The target was 2-C-methyl-D-erythritol 4-phosphate cytidylyltransferase from Rhodobacterales.

Target sequence: MKIAALIVAAGRGLRAGGAQPKQWQPLAGKSSTFFALRAFADHPDIAHLVLVLHPDDISADLTTGLPKAQIVAGGATRSASVFAGLQALDGRVDQVLIHDAARPCVSRQVIDGVIAALRETVAAAPAVAVVDALWRSAGGHVAEAVPRDGLFRAQTPQGFHLDAILAAHRAHPDGAADDVELARRAGFDVAITPGSEDNLKITLRDDFARAERILGARDGHQTG

Starting minibinder, 81 residues: GIEEIEKRIKELEEIEEVLSGAIAIVKPYVDAYEYLVEDLGLEEYKKEYEKYKEILRNLLAARDMARTKKRQAKFKKAKLQ

Backbone model:
């Protein structure tokens, strides 16, 4: 089984006024994209690495110093960007792990869990169980409590046999919020694997400091 | 049981084979219309080109679906053995 990693870094989640997308902002002297790529480049079971970029980022010097990856131009949506990357892998690999560049702290254990599940299912993704109470809001007030039993917070890498996720994308060209939803719309069950609270998606300013602490602890432990 | 799953796998293999045959028939038409429209610029063929491209896309999606369902059936069979 040949496995590829597809890192999605095509998003433009930025403020008006030209701030850099968060996956390119400084993180421990590099970028979130650098560390997300490194996690898969260093993994012994990953044979191919694809990085999907916004077209405007391809001519930029953003890729200097990144782990080696095949660069693919993204589309108008996340789903279109993923599909472009999957097409570049068609005929070259058996399985693909699709990962957000904004998740720089993914661990080998989380990656291994997804890979292991793909031996017995066509789709698997990591998640963390919801432990906090959930509320539905109305007008800034608690409208109702939402039962949390069986609820999970989804993470990446989302893993698939390549034929399954290609079929899902071709059947649903309008896309979905993530690749798990596409796979389910195509009629495939998706196994949930153990995620980690450390596998955060950088979303808020404070997330950079937390991500740096996690990366720093790992690099110090590995050298000690 | 296992016998029922093996029957389903065989049915999916037959479906995949039929779809592969249909793709082999349609693909040359897509290639021919692509040449007429993209290389020669003959706009009167653009409607047929788009029609055949859509047919081919749907056939590829169906074949990939059959392959995936067959893989899922094989996983179920392995768990029962």
């Amino acid at each position: 089984m040949k496995i590829a990693a597809l890192i999605v870094a095509a998003g433009r989640g930025l403020r008006a006024g030209g701030a850099q997308p968060k996956q390119w902002q400084p993180l421990a002297g590099k970028s979130s994209t650098f560390f997300a790529l490194r996690a898969f480049a260093d993994h012994p079971d990953i044979a191919h690495l694809v990085l999907v970029l916004h077209p405007d980022d391809i001519s930029a010097d953003l890729t200097t110093g990144l782990p080696k990856a095949q660069i693919v131009a993204g589309g108008a949506t996340r789903s279109a960007s993923v599909f472009a990357g999957l097409q570049a892998l068609d005929g070259r690999v058996d399985q693909v792990l699709i990962h957000d560049a904004a998740r720089p702290c993914v661990s080998r254990q989380v990656i291994d869990g997804v890979i292991a599940a793909l031996r017995e299912t066509v789709a698997a993704a990591p998640a963390v169980a919801v432990v906090d109470a959930l509320w539905r809001s109305a007008g800034g007030h608690v409208a109702e409590a939402v039962p949390r039993d069986g609820l999970f917070r989804a993470q990446t890498p989302q893993g698939f046999h390549l034929d399954a996720i290609l079929a899902a994308h071709r059947a649903h060209p309008d896309g979905a919020a993530d690749d798990v939803e596409l796979a389910r719309r195509a009629g495939f069950d998706v196994a949930i694997t153990p995620g980690s609270e450390d596998n955060l998606k950088i979303t808020l300013r404070d997330d950079f400091a937390r991500a740096e602490r996690i990366l720093g602890a790992r690099d110090g432990h590995q050298t000690g | 049981g296992i016998e029922e799953i093996e029957k389903r796998i065989k049915e999916l293999e037959e479906i995949e084979e039929v779809l592969s045959g249909a793709i082999a028939i349609v693909k040359p038409y897509v290639d021919a219309y692509e040449y007429l429209v993209e290389d020669l610029g003959l706009e009167e063929y653009k409607k047929e080109y788009e029609k055949y491209k859509e047919i081919l896309r749907n056939l590829l999606a169906a074949r990939d679906m059959a392959r995936t369902k067959k893989r899922q059936a094989k996983f179920k069979k392995a768990k029962l053995q």

All structures and changes in binding described here were predicted, not measured.

The first variant carried F75I, in the binder's second helix, and its predicted affinity was lower than that of the starting design, which served as the reference. An aromatic ring gave way to a smaller, branched hydrocarbon. Neither design could be placed reliably on the target, so no contact could account for the difference.

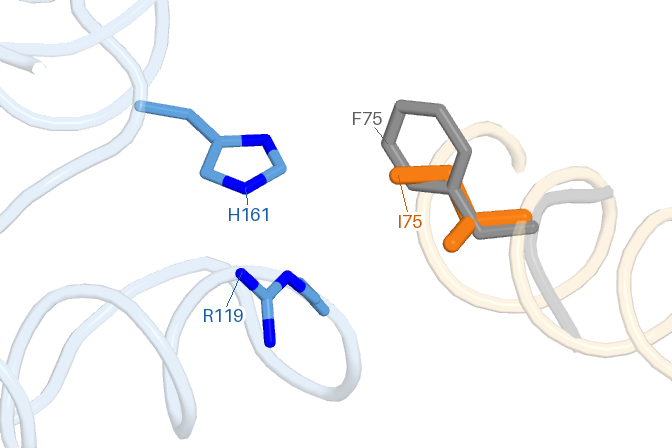
F75I near target R119 and H161, with the old binder laid onto the new pose, the old side chain in gray, the new one in orange and target residues in blue. Only one of the repeated predictions is pictured each time, with dashes for its possible hydrogen bonds; a bond that most other predictions lack is treated as absent in the text.

D64N, earlier in the same helix, gave a predicted loss. Asparagine kept roughly the shape of aspartate while removing its negative charge, but with the binding geometry still uncertain, the loss could not be traced to a partner on the target.

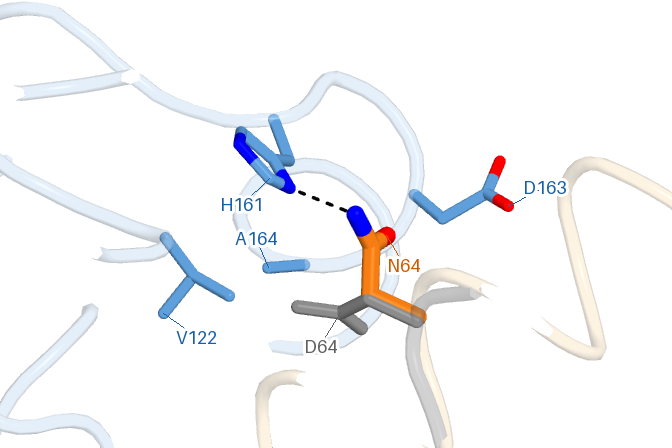
D64N with target V122, H161, D163 and A164, the old binder superimposed on the new pose.

With R67H+F75A, predicted affinity fell. Both changes shortened side chains on the second helix, and the first also gave up a dependable positive charge. No trustworthy arrangement of the complex emerged, and the effects of the two could not be separated.

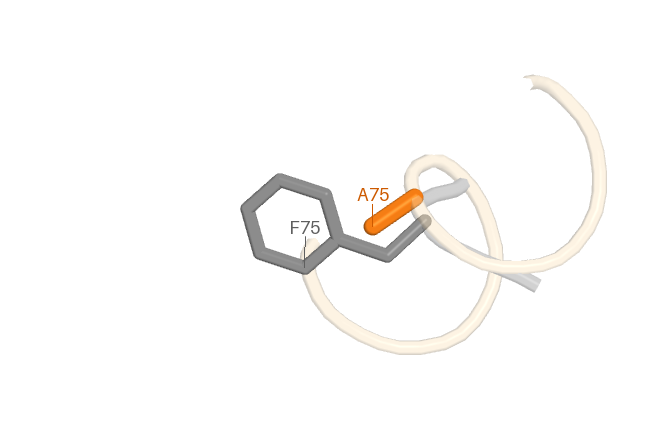
F75A, with the old binder laid onto the new pose and no target residue near enough to be drawn.

T68Y lowered predicted affinity. It put a large phenolic ring in place of a compact threonine on the second helix. How the binder sat on the target remained unresolved, which left the result without a structural explanation.

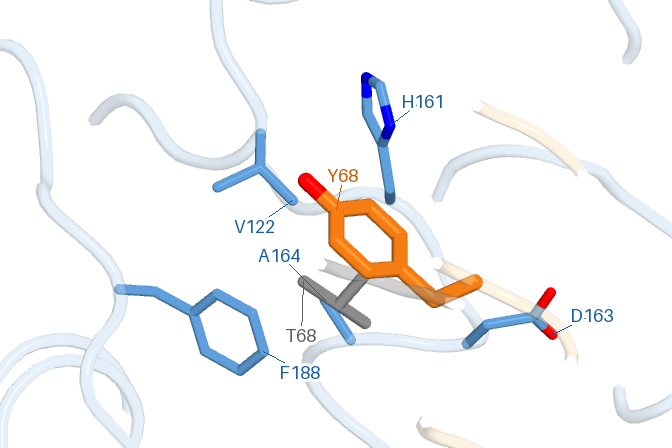
T68Y beside target V122, H161, D163, A164 and F188.

The pair R71Y+F75S brought a predicted loss. At positions one helical turn apart, a cation became aromatic and an aromatic residue became small and polar. The modelled complex was too uncertain to implicate either change.

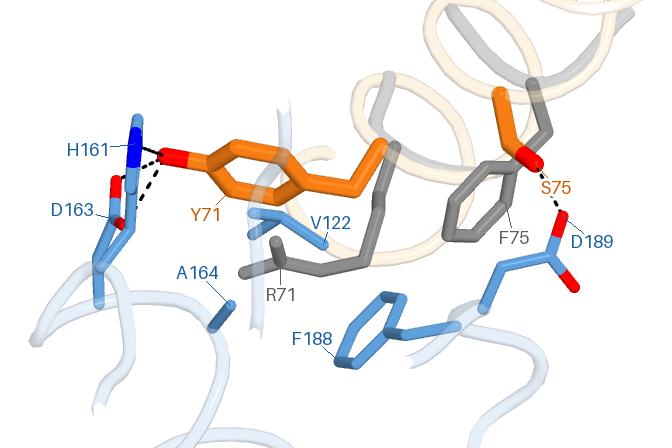
R71Y+F75S with target V122, H161, D163, A164, F188 and D189, the old binder overlaid on the new pose.

For R71H alone, predicted affinity was lower than for the reference. Histidine is shorter and less flexible than arginine and is mostly uncharged at neutral pH, but there were no dependable contacts to show which difference mattered.

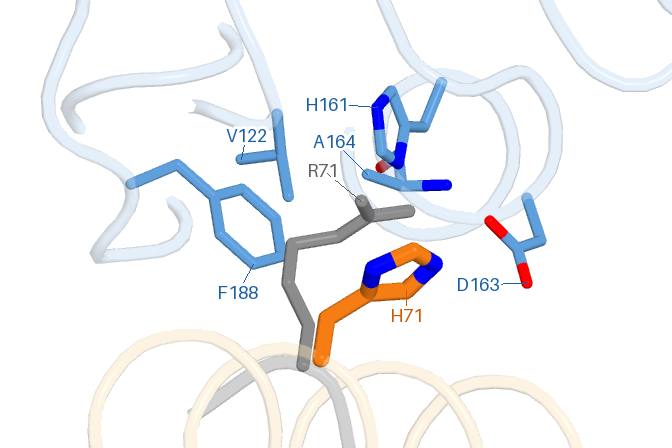
R71H near target V122, H161, D163, A164 and F188, with the old binder laid onto the new pose.

F75Y resulted in a predicted loss. It kept the aromatic ring and added only a hydroxyl group. Once more the binder had no well-defined placement from which to read a cause, and the starting design remained the reference.

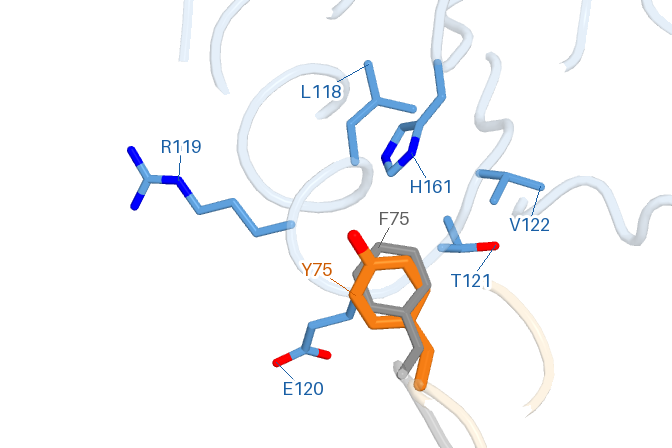
F75Y with target L118, R119, E120, T121, V122 and H161.

T68A produced a large predicted gain and became the reference. Where the starting design had no settled position, this variant docked convincingly through its second helix, with binder A68 resting against target D163, A164 and F188. A likely reading is that the two proteins approached so closely here that little more than a methyl group would fit. Threonine branches immediately beside the backbone and has a hydroxyl that is costly to bury, whereas alanine is small, nonpolar and more favorable to a helix. Limited room would also agree with the earlier predicted loss for tyrosine.

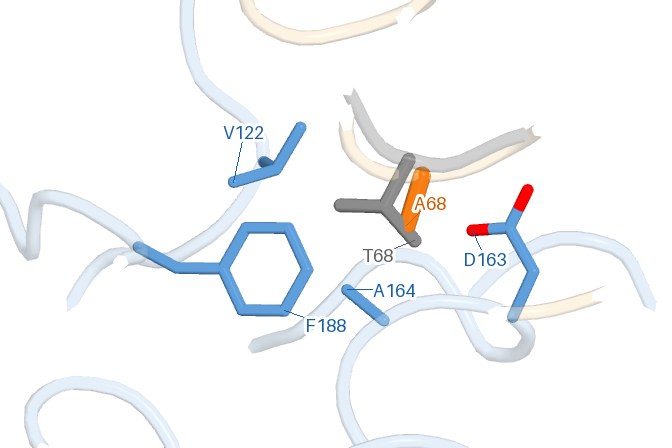
T68A beside target V122, D163, A164 and F188.

When F75I was made on the T68A background, predicted affinity fell. Binder F75 had spread across target R119, E120, T121, V122 and H161, while isoleucine reached only E120 and T121. Elsewhere, binder K69 lost its hydrogen bonds to the target backbone at A186 and G187. Binder R57 and L60 picked up contacts with target R170, and binder D64 met target A167 and was no longer close to the like charge of target D90. In this background those additions apparently did not repay the narrower packing and lost hydrogen bonds, and the change was not kept.

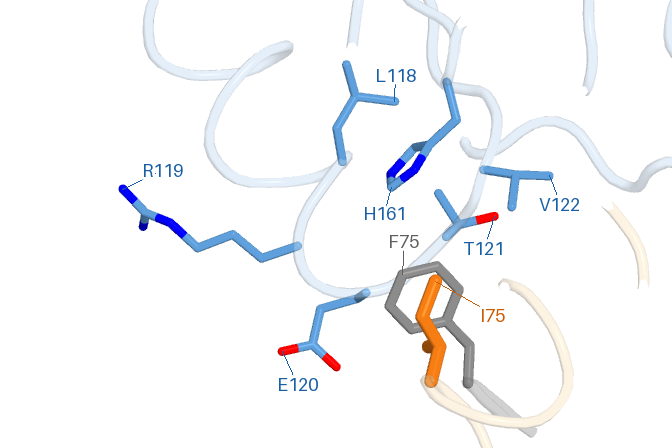
F75I with the target stretch from L118 to V122 and target H161.

K79Y, near the binder's C-terminus, left predicted affinity essentially unchanged. The lysine had only grazed target E120, and the tyrosine found no lasting partner. Binder K69 meanwhile exchanged its hydrogen bond to target G187 for simple packing. Position 79 seemed to lie at the rim of the interface, where even a marked change in chemistry could count for little. The reference retained its lysine.

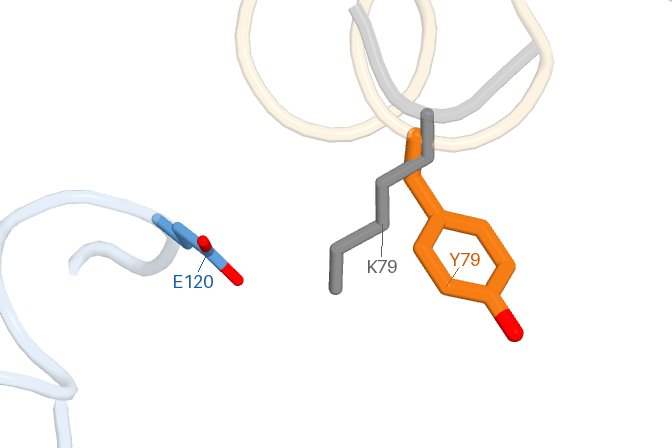
K79Y and target E120.

With F75E, predicted affinity dropped steeply. The phenylalanine had covered the patch from target R119 to V122, along with H161, but the glutamate variant could no longer be docked with any certainty. Glutamate probably both removed nonpolar packing and brought a strongly hydrated negative charge toward target E120. T68A stayed the reference.

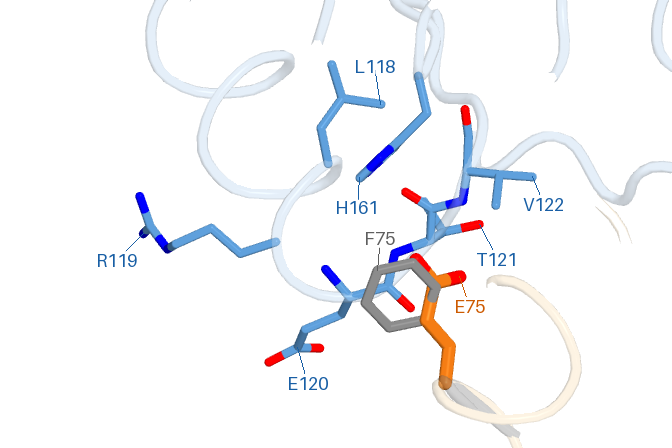
F75E, with the variant laid onto the earlier design's pose, near target L118 to V122 and H161.

D64K+R71K led to a predicted loss and was set aside. Binder D64 had lain between opposite charges, forming a salt bridge with target R170 while sitting close to target D90. Lysine at this position paired with D90 instead, and binder A61 also lost its contact with R170. At binder position 71, lysine reproduced the arginine's interactions, touching target V122 and H161, hydrogen bonding to H161 and pairing with D163. Binder Q72 gained a contact with target D189, while binder K69 lost its hydrogen bond to target G187. The looser hold on R170 was a plausible cause, although neither change was tested alone.

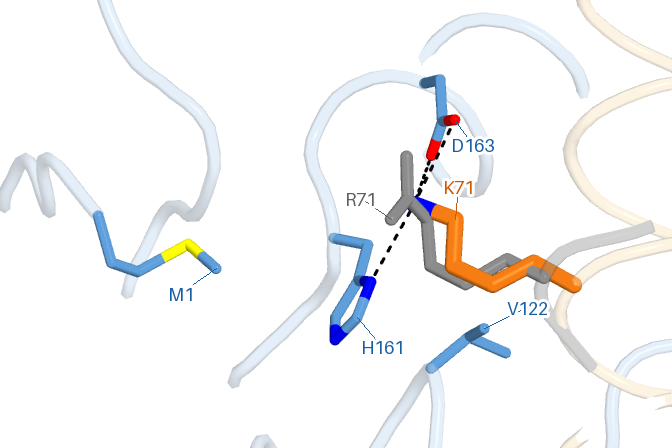
R71K with target M1, V122, H161 and D163.

R71I raised predicted affinity, making T68A+R71I the reference. Isoleucine preserved the packing against target V122 and H161 but gave up the hydrogen bond to H161 and the salt bridge to D163. Polar interactions must repay the cost of stripping water from both partners, so a compact hydrocarbon may have served this patch more economically. The earlier variants with histidine, tyrosine or lysine here had all retained a polar group, though they differed in other positions too.

Contacts also shifted along the helix and may have contributed. Binder R57 formed a hydrogen bond to the backbone of target R170 and binder L60 settled against that residue, while binder K69 released the target backbone at A186 and G187. Binder D64 traded its proximity to target D90 for proximity to another acid, target D163.

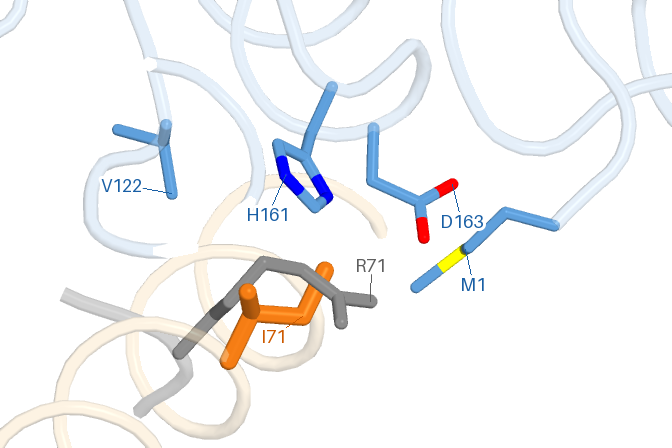
R71I with target M1, V122, H161 and D163.

L60Q made no appreciable difference to predicted affinity, and the reference stood. Glutamine lay against target R170 just as leucine had. Binder R57 added packing against R170, while binder R63 came near enough to that arginine for possible repulsion. Position 60 appeared to accept either a polar or a nonpolar side chain of this size, as might be expected beside a residue with both an aliphatic stem and a charged tip.

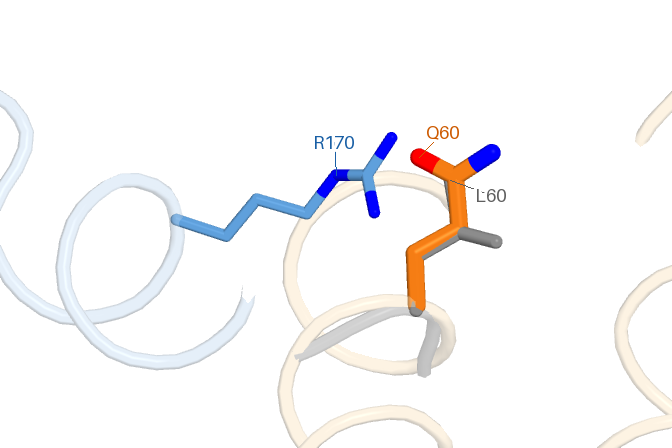
L60Q and target R170.

At the neighboring position, A61D caused a large predicted loss. The alanine had been in contact with target R170, and aspartate kept that contact and added a salt bridge. However, binder R57 lost its hydrogen bond to the R170 backbone, binder L60 left R170, and binder D64 left target A167. New contacts from binder K69 and Q72 to the target stretch from A186 to F188 evidently did not compensate. The larger, charged side chain probably unseated a closely fitted part of the helix, and aspartate's low helix propensity may have added to the cost. Alanine was retained.

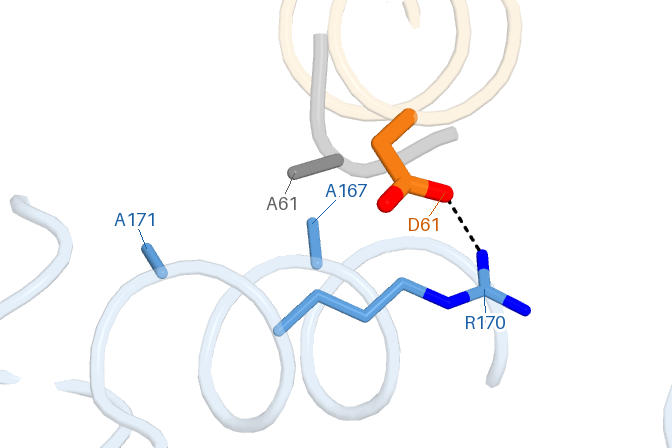
A61D beside target A167, R170 and A171.

For N58L+F75I, predicted affinity was higher than for the reference, and both changes were kept. Binder position 58 made no persistent contact with the target as either asparagine or leucine. At position 75, phenylalanine had touched target R119, E120, T121 and H161, and isoleucine again kept only E120 and T121. Binder R57 gained packing against target R170 and P173, and binder R63 approached the like charge of R170.

These contacts did not fully explain the result. Leucine favors a helix more than asparagine does and might have steadied the segment around binder R57. It was also possible that I75, unfavorable in both earlier backgrounds, was better tolerated with I71 one turn away. Neither change could be credited separately.

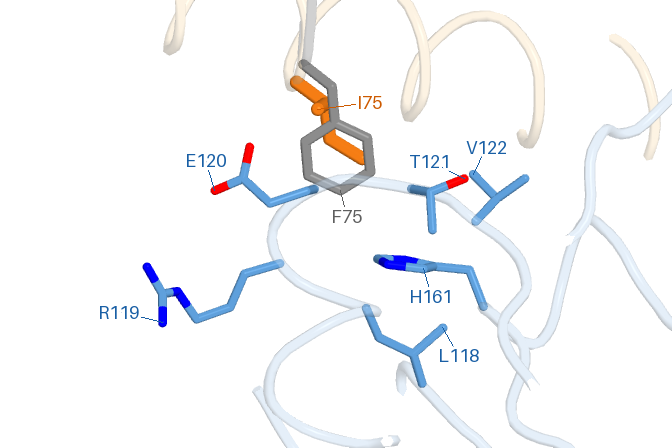
F75I near target L118, R119, E120, T121, V122 and H161.

The best design overall was N58L+T68A+R71I+F75I, with a confidently modelled interface and a far higher predicted affinity than the start.

Final sequence: GIEEIEKRIKELEEIEEVLSGAIAIVKPYVDAYEYLVEDLGLEEYKKEYEKYKEILRLLLAARDMARAKKIQAKIKKAKLQ

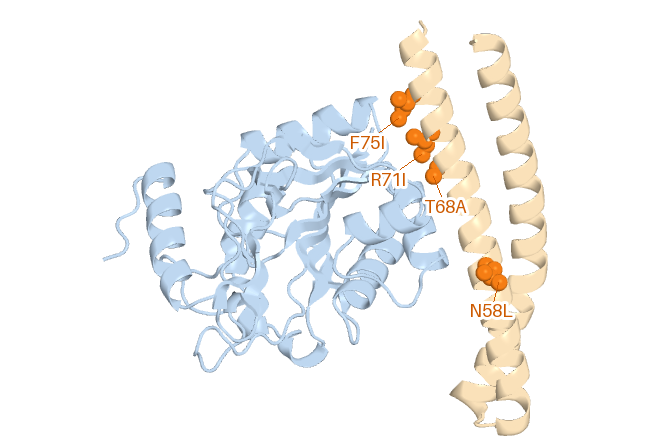
The whole final complex, with the target in pale blue, the binder in pale orange and the side chains that differ from the start as orange spheres.

Taken together, the predictions favored a helix lying close against this target, with small side chains at the apparent points of closest approach. The clearest preference was for alanine at binder position 68, against target A164 and F188, where threonine and tyrosine fared less well. Alanine also suited position 61, against target R170 and A171. Farther along, the predictions favored nonpolar packing, with isoleucine at binder position 71 against target V122 and H161 and a hydrophobic residue at 75 over target E120 and T121. Phenylalanine was preferred at 75 in the single comparisons, and isoleucine came out ahead only in the company of L58 and I71.

Around these positions, binder R57, L60 and D64 gathered about target R170, with D64 supplying a salt bridge, while binder M65 and Q72 helped cover target F188 and binder R67 lay against target D163. Position 60 tolerated glutamine, and position 79 tolerated tyrosine in an earlier background, although K79 paired with target E120 in the final model. The predictions argued against bulk at 68, against the variants that removed the acid at 64, and most strongly against introducing an acid at 61 or 75. At this site, a close fit appeared to be worth more than an additional salt bridge.